# An antibody Fv against an ECF-type sigma factor

The target is an ECF-type RNA polymerase sigma factor from the FCB group of bacteria, possibly just one domain of it.

Target sequence: MNKFRGCATARVMPDRDDEFVQLVRENDVRLRKICRVYADNTEAQRDLYQDILVELWRSFSSFERDAQPGTWLYRVALNTALSHDRSRAVRNEATLDADHPVWTDGVSRPDKRLDRDEKLDRLYAAIDRLDDVDKALVMMYLDEKSYREMGDVLGLSESHVGVKLHRVKNKLASWLEAPPA

Starting Fv: VH: EVQLQESGPSLVKPSQTLSLTCSVTGDSISRKQVSWIRKFPGNKLEYMGYIESDGDTEYHPSLKSRISITRDTSKNQHYLQLSSVTTEDTATYYCANRQARYWGEGTLVTVSA VL: DIVLTQSPATLSVTPGDSVSLSCRASQSIDKLVHWYQQKSHESPRLLIKYAKLLASGIPSRFSGSGSGTDFTLSINSVETEDFGMYFCQQRLDEPYTFGGGTKLEIK

The largely helical site includes target Asp40, Asn79 to Ala89, Asp128 to Lys135 and Gly155 to Trp175. Antibody residues are labelled heavy or light and numbered sequentially along each chain. Every structure and binding outcome here is computed rather than measured. Each variant is compared with the working design, the best so far.

## The light-chain loops

Light Ser28Asp with light Arg91Phe is predicted to bind much more weakly. Light Ser28 only grazes target His160, while light Arg91 forms a salt bridge with target Asp131. Losing that bridge is a plausible cause, but the variant cannot be placed reliably and the two effects cannot be separated.

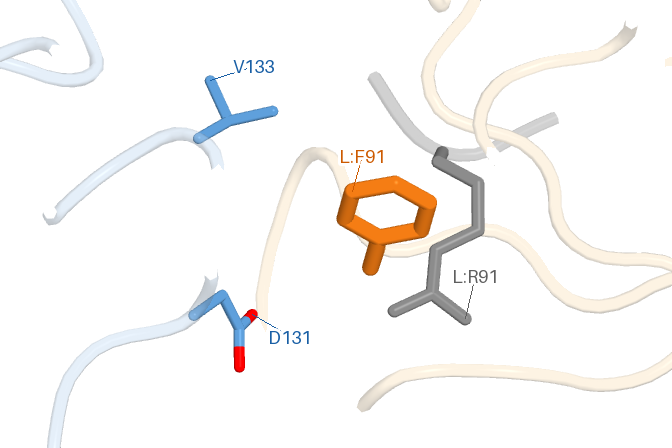
Light Arg91Phe is shown near target Asp131 and Val133, with the old side chain gray, the new one orange and target residues blue. Here and below, any dashes link polar atoms that lie close in one sampled model; a bond that most other predictions lack is treated as absent in the text.

Light Pro95Ile is expected to enhance affinity and joins the working design. Neither side chain holds a contact with the target, so the effect is probably indirect, perhaps through loop shape. Elsewhere, heavy Asp54 now rests against target Trp175, although light Glu94 approaches the similarly charged target Asp134.

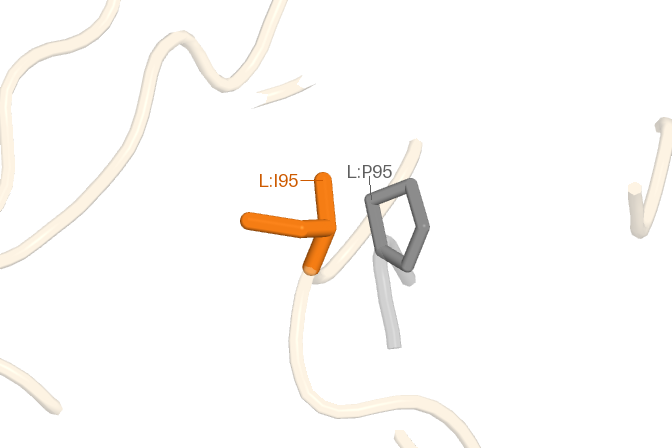
Light Pro95Ile is shown with no target residue close enough to draw.

## The heavy CDR-H1 edge

Heavy Asp27Asn with light Ala55Leu is predicted to bind more tightly, and both are kept. The amide removes a negative charge beside target Asp40, and light Leu55 brushes target Ser83, where alanine had no stable contact. Heavy Tyr102 gains a hydrogen bond to target Asp85, light Lys49 a salt bridge to target Asp132, and light Tyr50 a hydrogen bond to the target Val133 backbone. Reduced repulsion may contribute, but neither change can be credited alone.

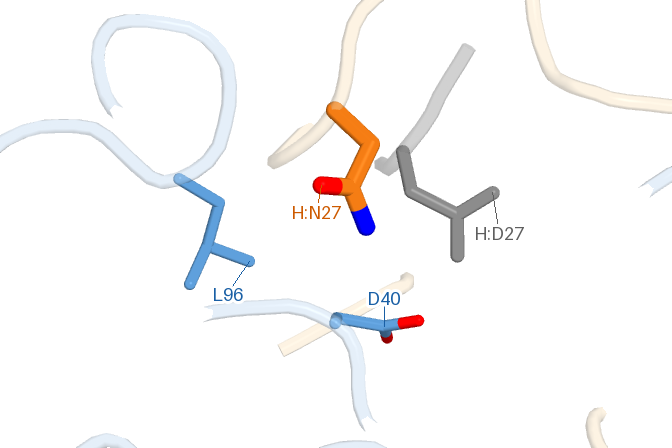
Heavy Asp27Asn is shown with target Asp40 and Leu96.

Heavy Ser28Arg is expected to leave affinity about the same and is not kept. Serine lies against target Asp97, whereas arginine, despite its complementary charge, finds no lasting partner.

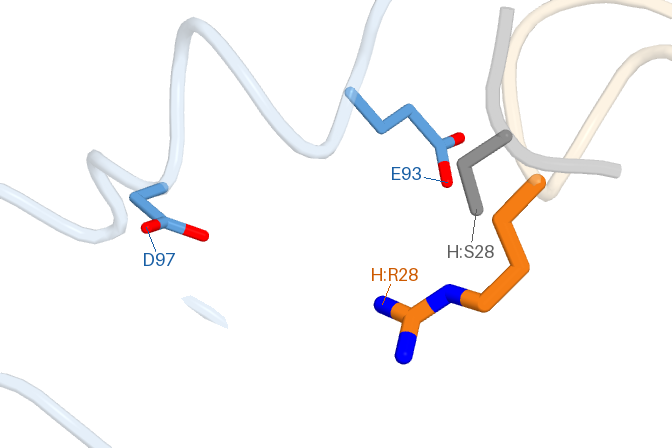
Heavy Ser28Arg is shown with target Glu93 and Asp97.

## Around CDR-L2 and CDR-H2

Light Tyr50Arg is expected to reduce affinity sharply. Tyrosine sits against target Leu82, Asp132 and Val133 and hydrogen-bonds to the Val133 backbone. Of these contacts, arginine keeps only the Val133 packing, while adding hydrogen bonds to target Asn79 and the Leu154 backbone. These presumably cannot repay the cost of putting a charge into a partly hydrophobic patch.

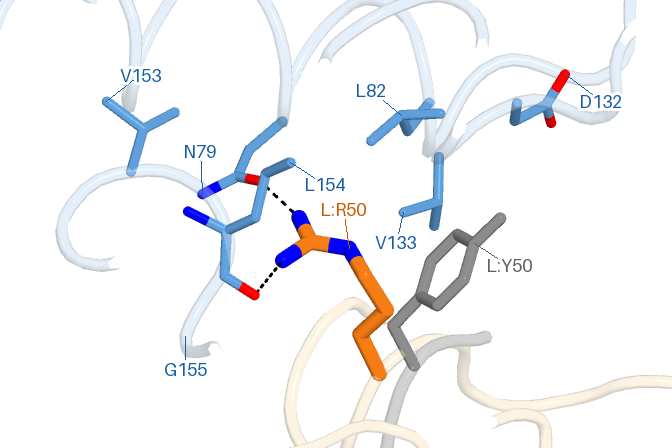
Light Tyr50Arg is shown among target Asn79, Leu82, Asp132, Val133 and Leu154.

The variant carrying heavy Tyr102Met and light Tyr50Asp is expected to be a much weaker binder. No dependable binding geometry emerges. Methionine lacks the hydroxyl that bonded to target Asp85, and aspartate would bring negative charge near target Asp132 and its hydrophobic neighbours. Either could be responsible.

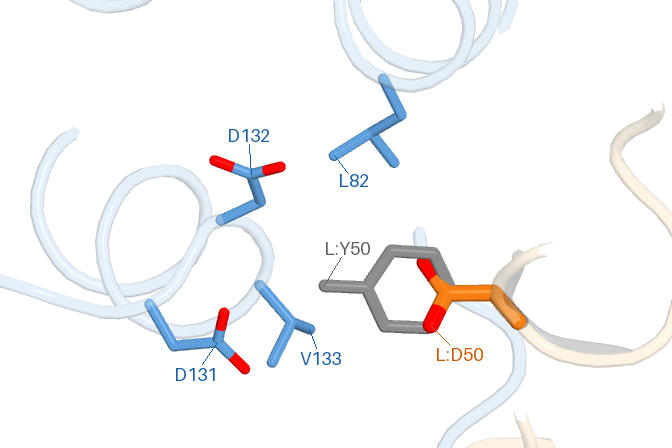
Light Tyr50Asp, overlaid on the earlier design's pose, is shown with target Leu82, Asp131, Asp132 and Val133.

Heavy Glu52Asp with light Ile29Asp is predicted to bind far more weakly. Heavy Glu52 leans on target Trp175 in the working design, and light Ile29 skims target His160. The variant's placement is uncertain, so I can only suggest that the shorter acid loses reach, or that replacing isoleucine with a charge disturbs CDR-L1.

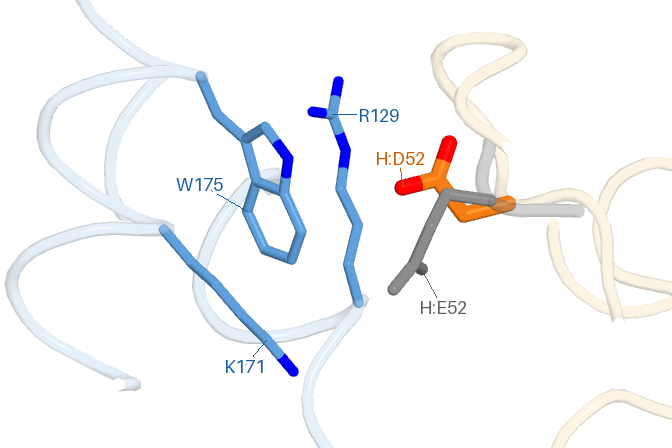
Heavy Glu52Asp, overlaid on the earlier design's pose, is shown with target Arg129, Lys171 and Trp175.

With heavy Glu52Leu, the Fv is expected to be a stronger binder and becomes the working design. Leucine retains the contact with target Trp175 and adds target Arg129. A nonpolar side chain probably suits the indole ring and the arginine's aliphatic stem. Heavy Ser53 now hydrogen-bonds to that arginine and heavy Asp54 rests against it, while heavy Gln33 shifts its hydrogen bond from the backbone of target Arg129 to that of Asp128.

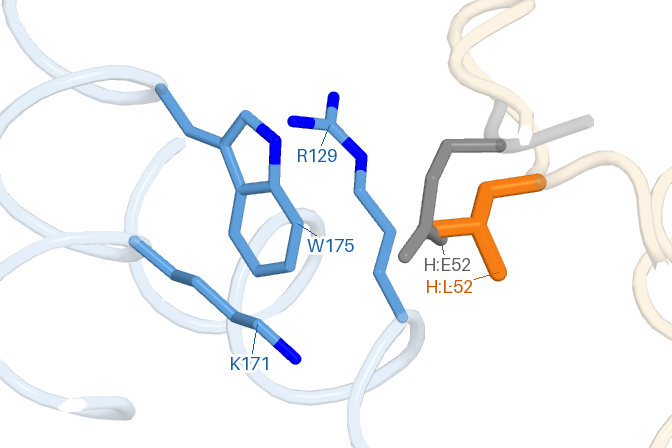
Heavy Glu52Leu is shown with target Arg129, Lys171 and Trp175.

Light Tyr50Leu is predicted to bind about as tightly, so tyrosine stays. Leucine holds target Val133 but loses Leu82, while heavy Gln99 gains a hydrogen bond to target Asp132. Set beside the charged replacements, this suggests that hydrophobic character matters more here than the aromatic ring.

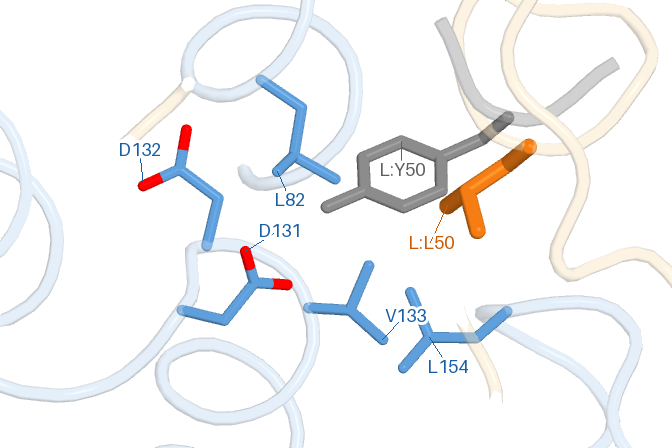
Light Tyr50Leu is shown with target Leu82, Asp131, Asp132, Val133 and Leu154.

## Along the target's C-terminal helices

Light Asp93Gln makes little difference to predicted affinity and is set aside. Neither residue engages the target consistently, and a new contact between light Leu53 and target Ser83 brings no evident benefit.

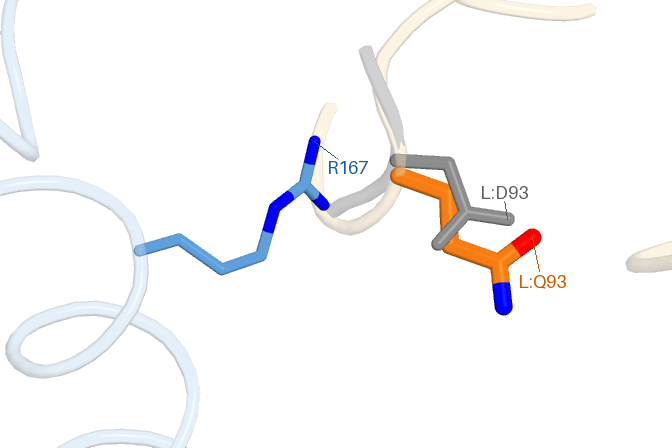
Light Asp93Gln is shown with target Arg167.

Heavy Tyr50Ser is expected to reduce affinity greatly. Tyrosine only just reaches target Lys171 and serine has no stable contact, so direct contacts hardly explain the result. The ring may support neighbouring loops, since heavy Asp56 loses its hydrogen bond to target Trp175 and light Lys31 leaves target Gly155.

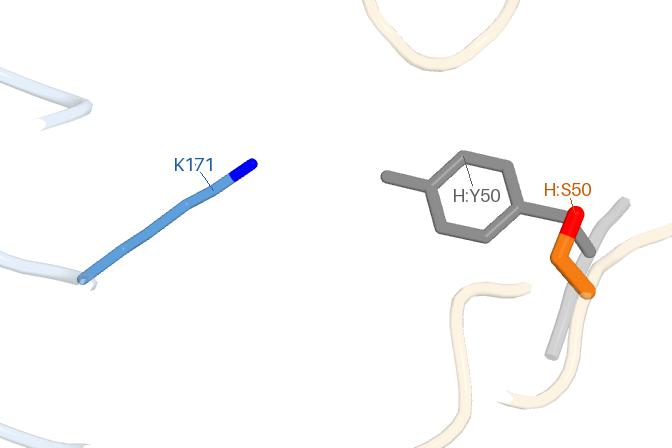
Heavy Tyr50Ser is shown with target Lys171.

For heavy Gln33Asn, predicted binding is essentially unchanged, and glutamine stays. Both amides hydrogen-bond to the target Asp128 backbone. Elsewhere, the light Leu92 backbone gains a hydrogen bond to target Lys164, while heavy Asn27 loses target Asp40 and heavy Arg98 nears the like charge of target Lys171.

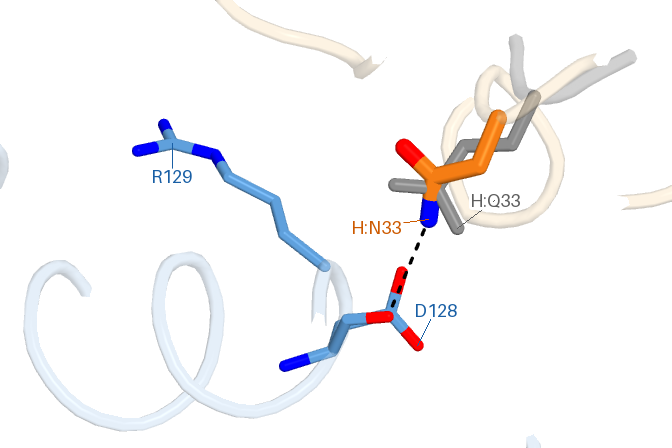
Heavy Gln33Asn is shown with target Asp128 and Arg129.

## The charged contacts

Together, heavy Asn27Asp and light Arg91Ser are expected to reduce affinity. The first trades a hydrogen bond to target Asp40 for neighbouring negative charges. The second replaces the salt bridge to target Asp131 with glancing contacts to Asp131 and Lys164. Light Ser56 also loses its backbone hydrogen bond to target Ser83. Both changes look unfavourable, but their shares are unknown.

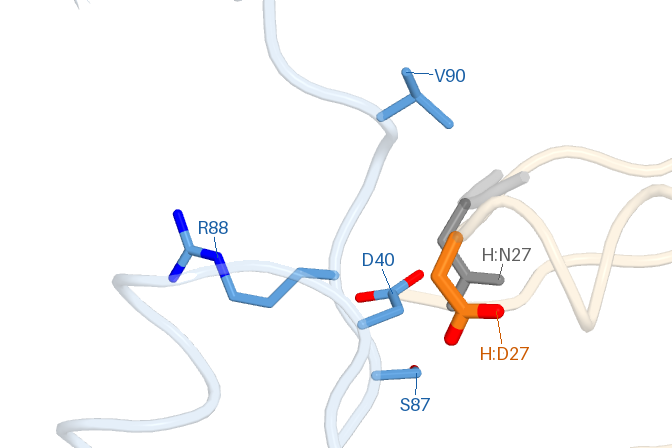
Heavy Asn27Asp is shown with target Asp40, Ser87, Arg88 and Val90.

Heavy Asp54Glu with light Tyr96Phe is predicted to bind more weakly. Glutamate preserves the salt bridge to target Arg129 but loses the hydrogen bond to target Trp175, and heavy Ser53 loses its bond to the arginine. Either ring at light 96 merely grazes target Asp131. The longer acid may fit this network poorly, though the missing hydroxyl could also matter.

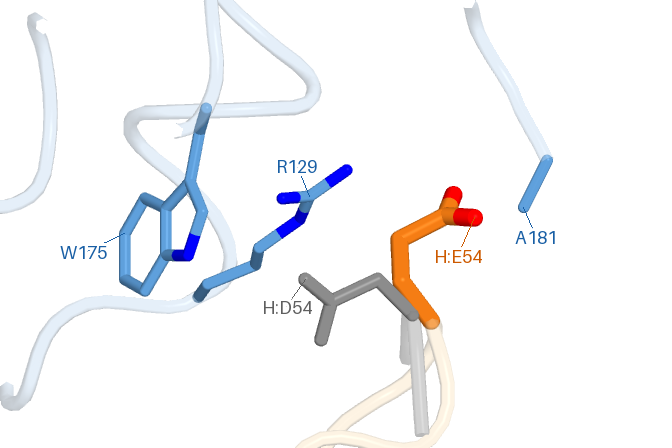
Heavy Asp54Glu is shown with target Arg129, Trp175 and Ala181.

## The light chain against the target's loops

Light Leu53Ala is expected to be a comparable binder and is not adopted. Leucine lies against target Asn79 and Leu82, whereas alanine just brushes target Ser83. New hydrogen bonds, from light Tyr96 to target Asp131 and the light Leu92 backbone to target Lys164, may offset this and other lost contacts.

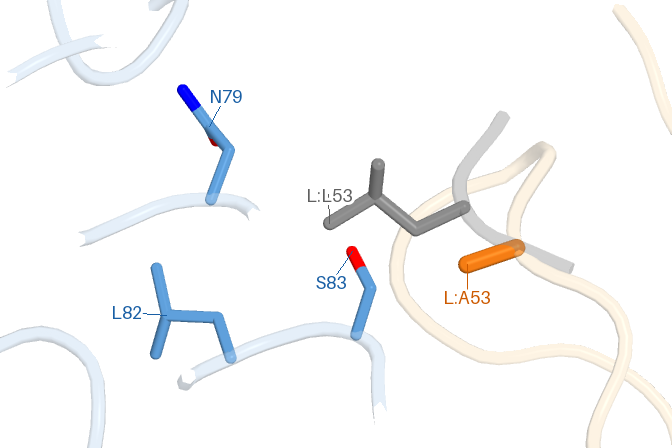
Light Leu53Ala is shown with target Asn79, Leu82 and Ser83.

Predicted affinity holds steady with light Ser56His, so serine remains. Histidine adds contact with target His84, and the hydrogen bond to target Ser83 survives, probably because it joins two backbones.

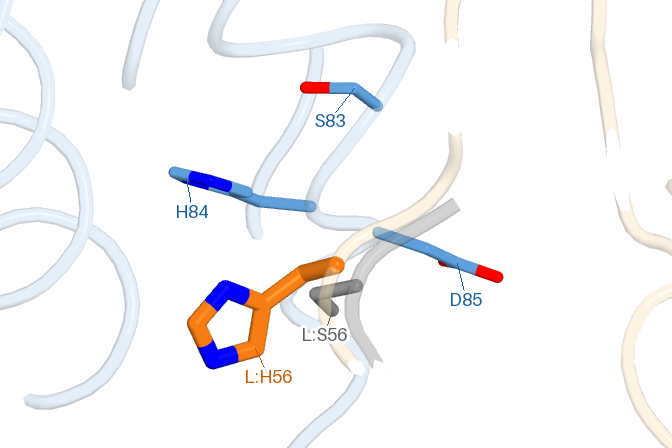
Light Ser56His is shown with target Ser83, His84 and Asp85.

Light Asp30Asn is predicted to bind much more weakly. Aspartate nestles against target Leu156, Ser157 and His160, hydrogen-bonding to the Ser157 backbone and to His160. The variant has no reliable placement. Asparagine is nearly the same size, so the site seems to need the carboxylate's charge or its paired acceptor oxygens.

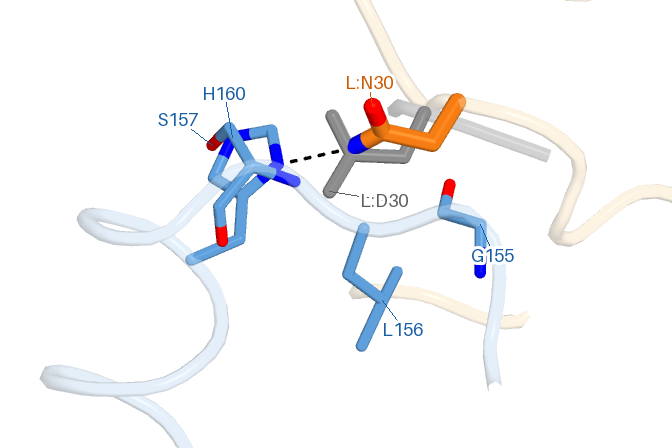
Light Asp30Asn is shown with target Gly155, Leu156, Ser157 and His160.

## The whole interface

The best design combines heavy Asp27Asn and Glu52Leu with light Ala55Leu and Pro95Ile. It is predicted to bind far more tightly than the starting Fv, with a confidently modelled interface.

Final Fv: VH: EVQLQESGPSLVKPSQTLSLTCSVTGNSISRKQVSWIRKFPGNKLEYMGYILSDGDTEYHPSLKSRISITRDTSKNQHYLQLSSVTTEDTATYYCANRQARYWGEGTLVTVSA VL: DIVLTQSPATLSVTPGDSVSLSCRASQSIDKLVHWYQQKSHESPRLLIKYAKLLLSGIPSRFSGSGSGTDFTLSINSVETEDFGMYFCQQRLDEIYTFGGGTKLEIK

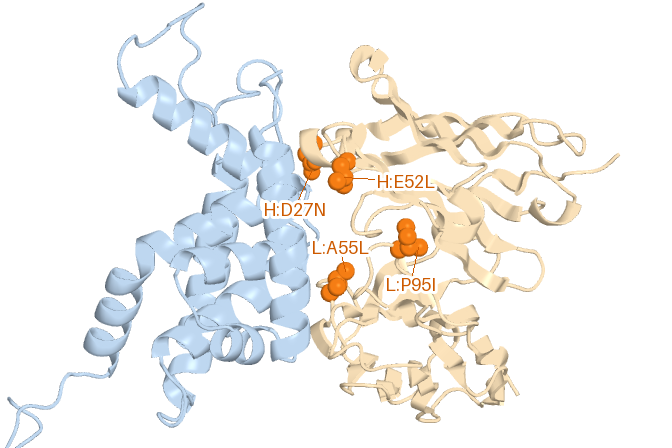
The final complex is shown with the target pale blue, the binder pale orange and side chains that differ from the start as orange spheres.

On the light chain, the predictions favor aspartate at 30 against target Ser157 and His160, and tyrosine or leucine at 50 against target Val133. They prefer isoleucine to proline at light 95. Light Arg91, paired with target Asp131, looks worth keeping, although it is only replaced alongside other changes. Light 53, 56 and 93 tolerate the replacements tried.

On the heavy chain, they favor leucine at 52 against target Arg129 and Trp175, and tyrosine at 50 despite its marginal contact. Either amide serves at heavy 33. Paired changes give more tentative support to heavy Asp54, and to neutral heavy Asn27 beside target Asp40 together with light Leu55. Above all, the predictions argue against putting a charge at light 50, neutralizing light Asp30 or shrinking heavy Tyr50 to serine.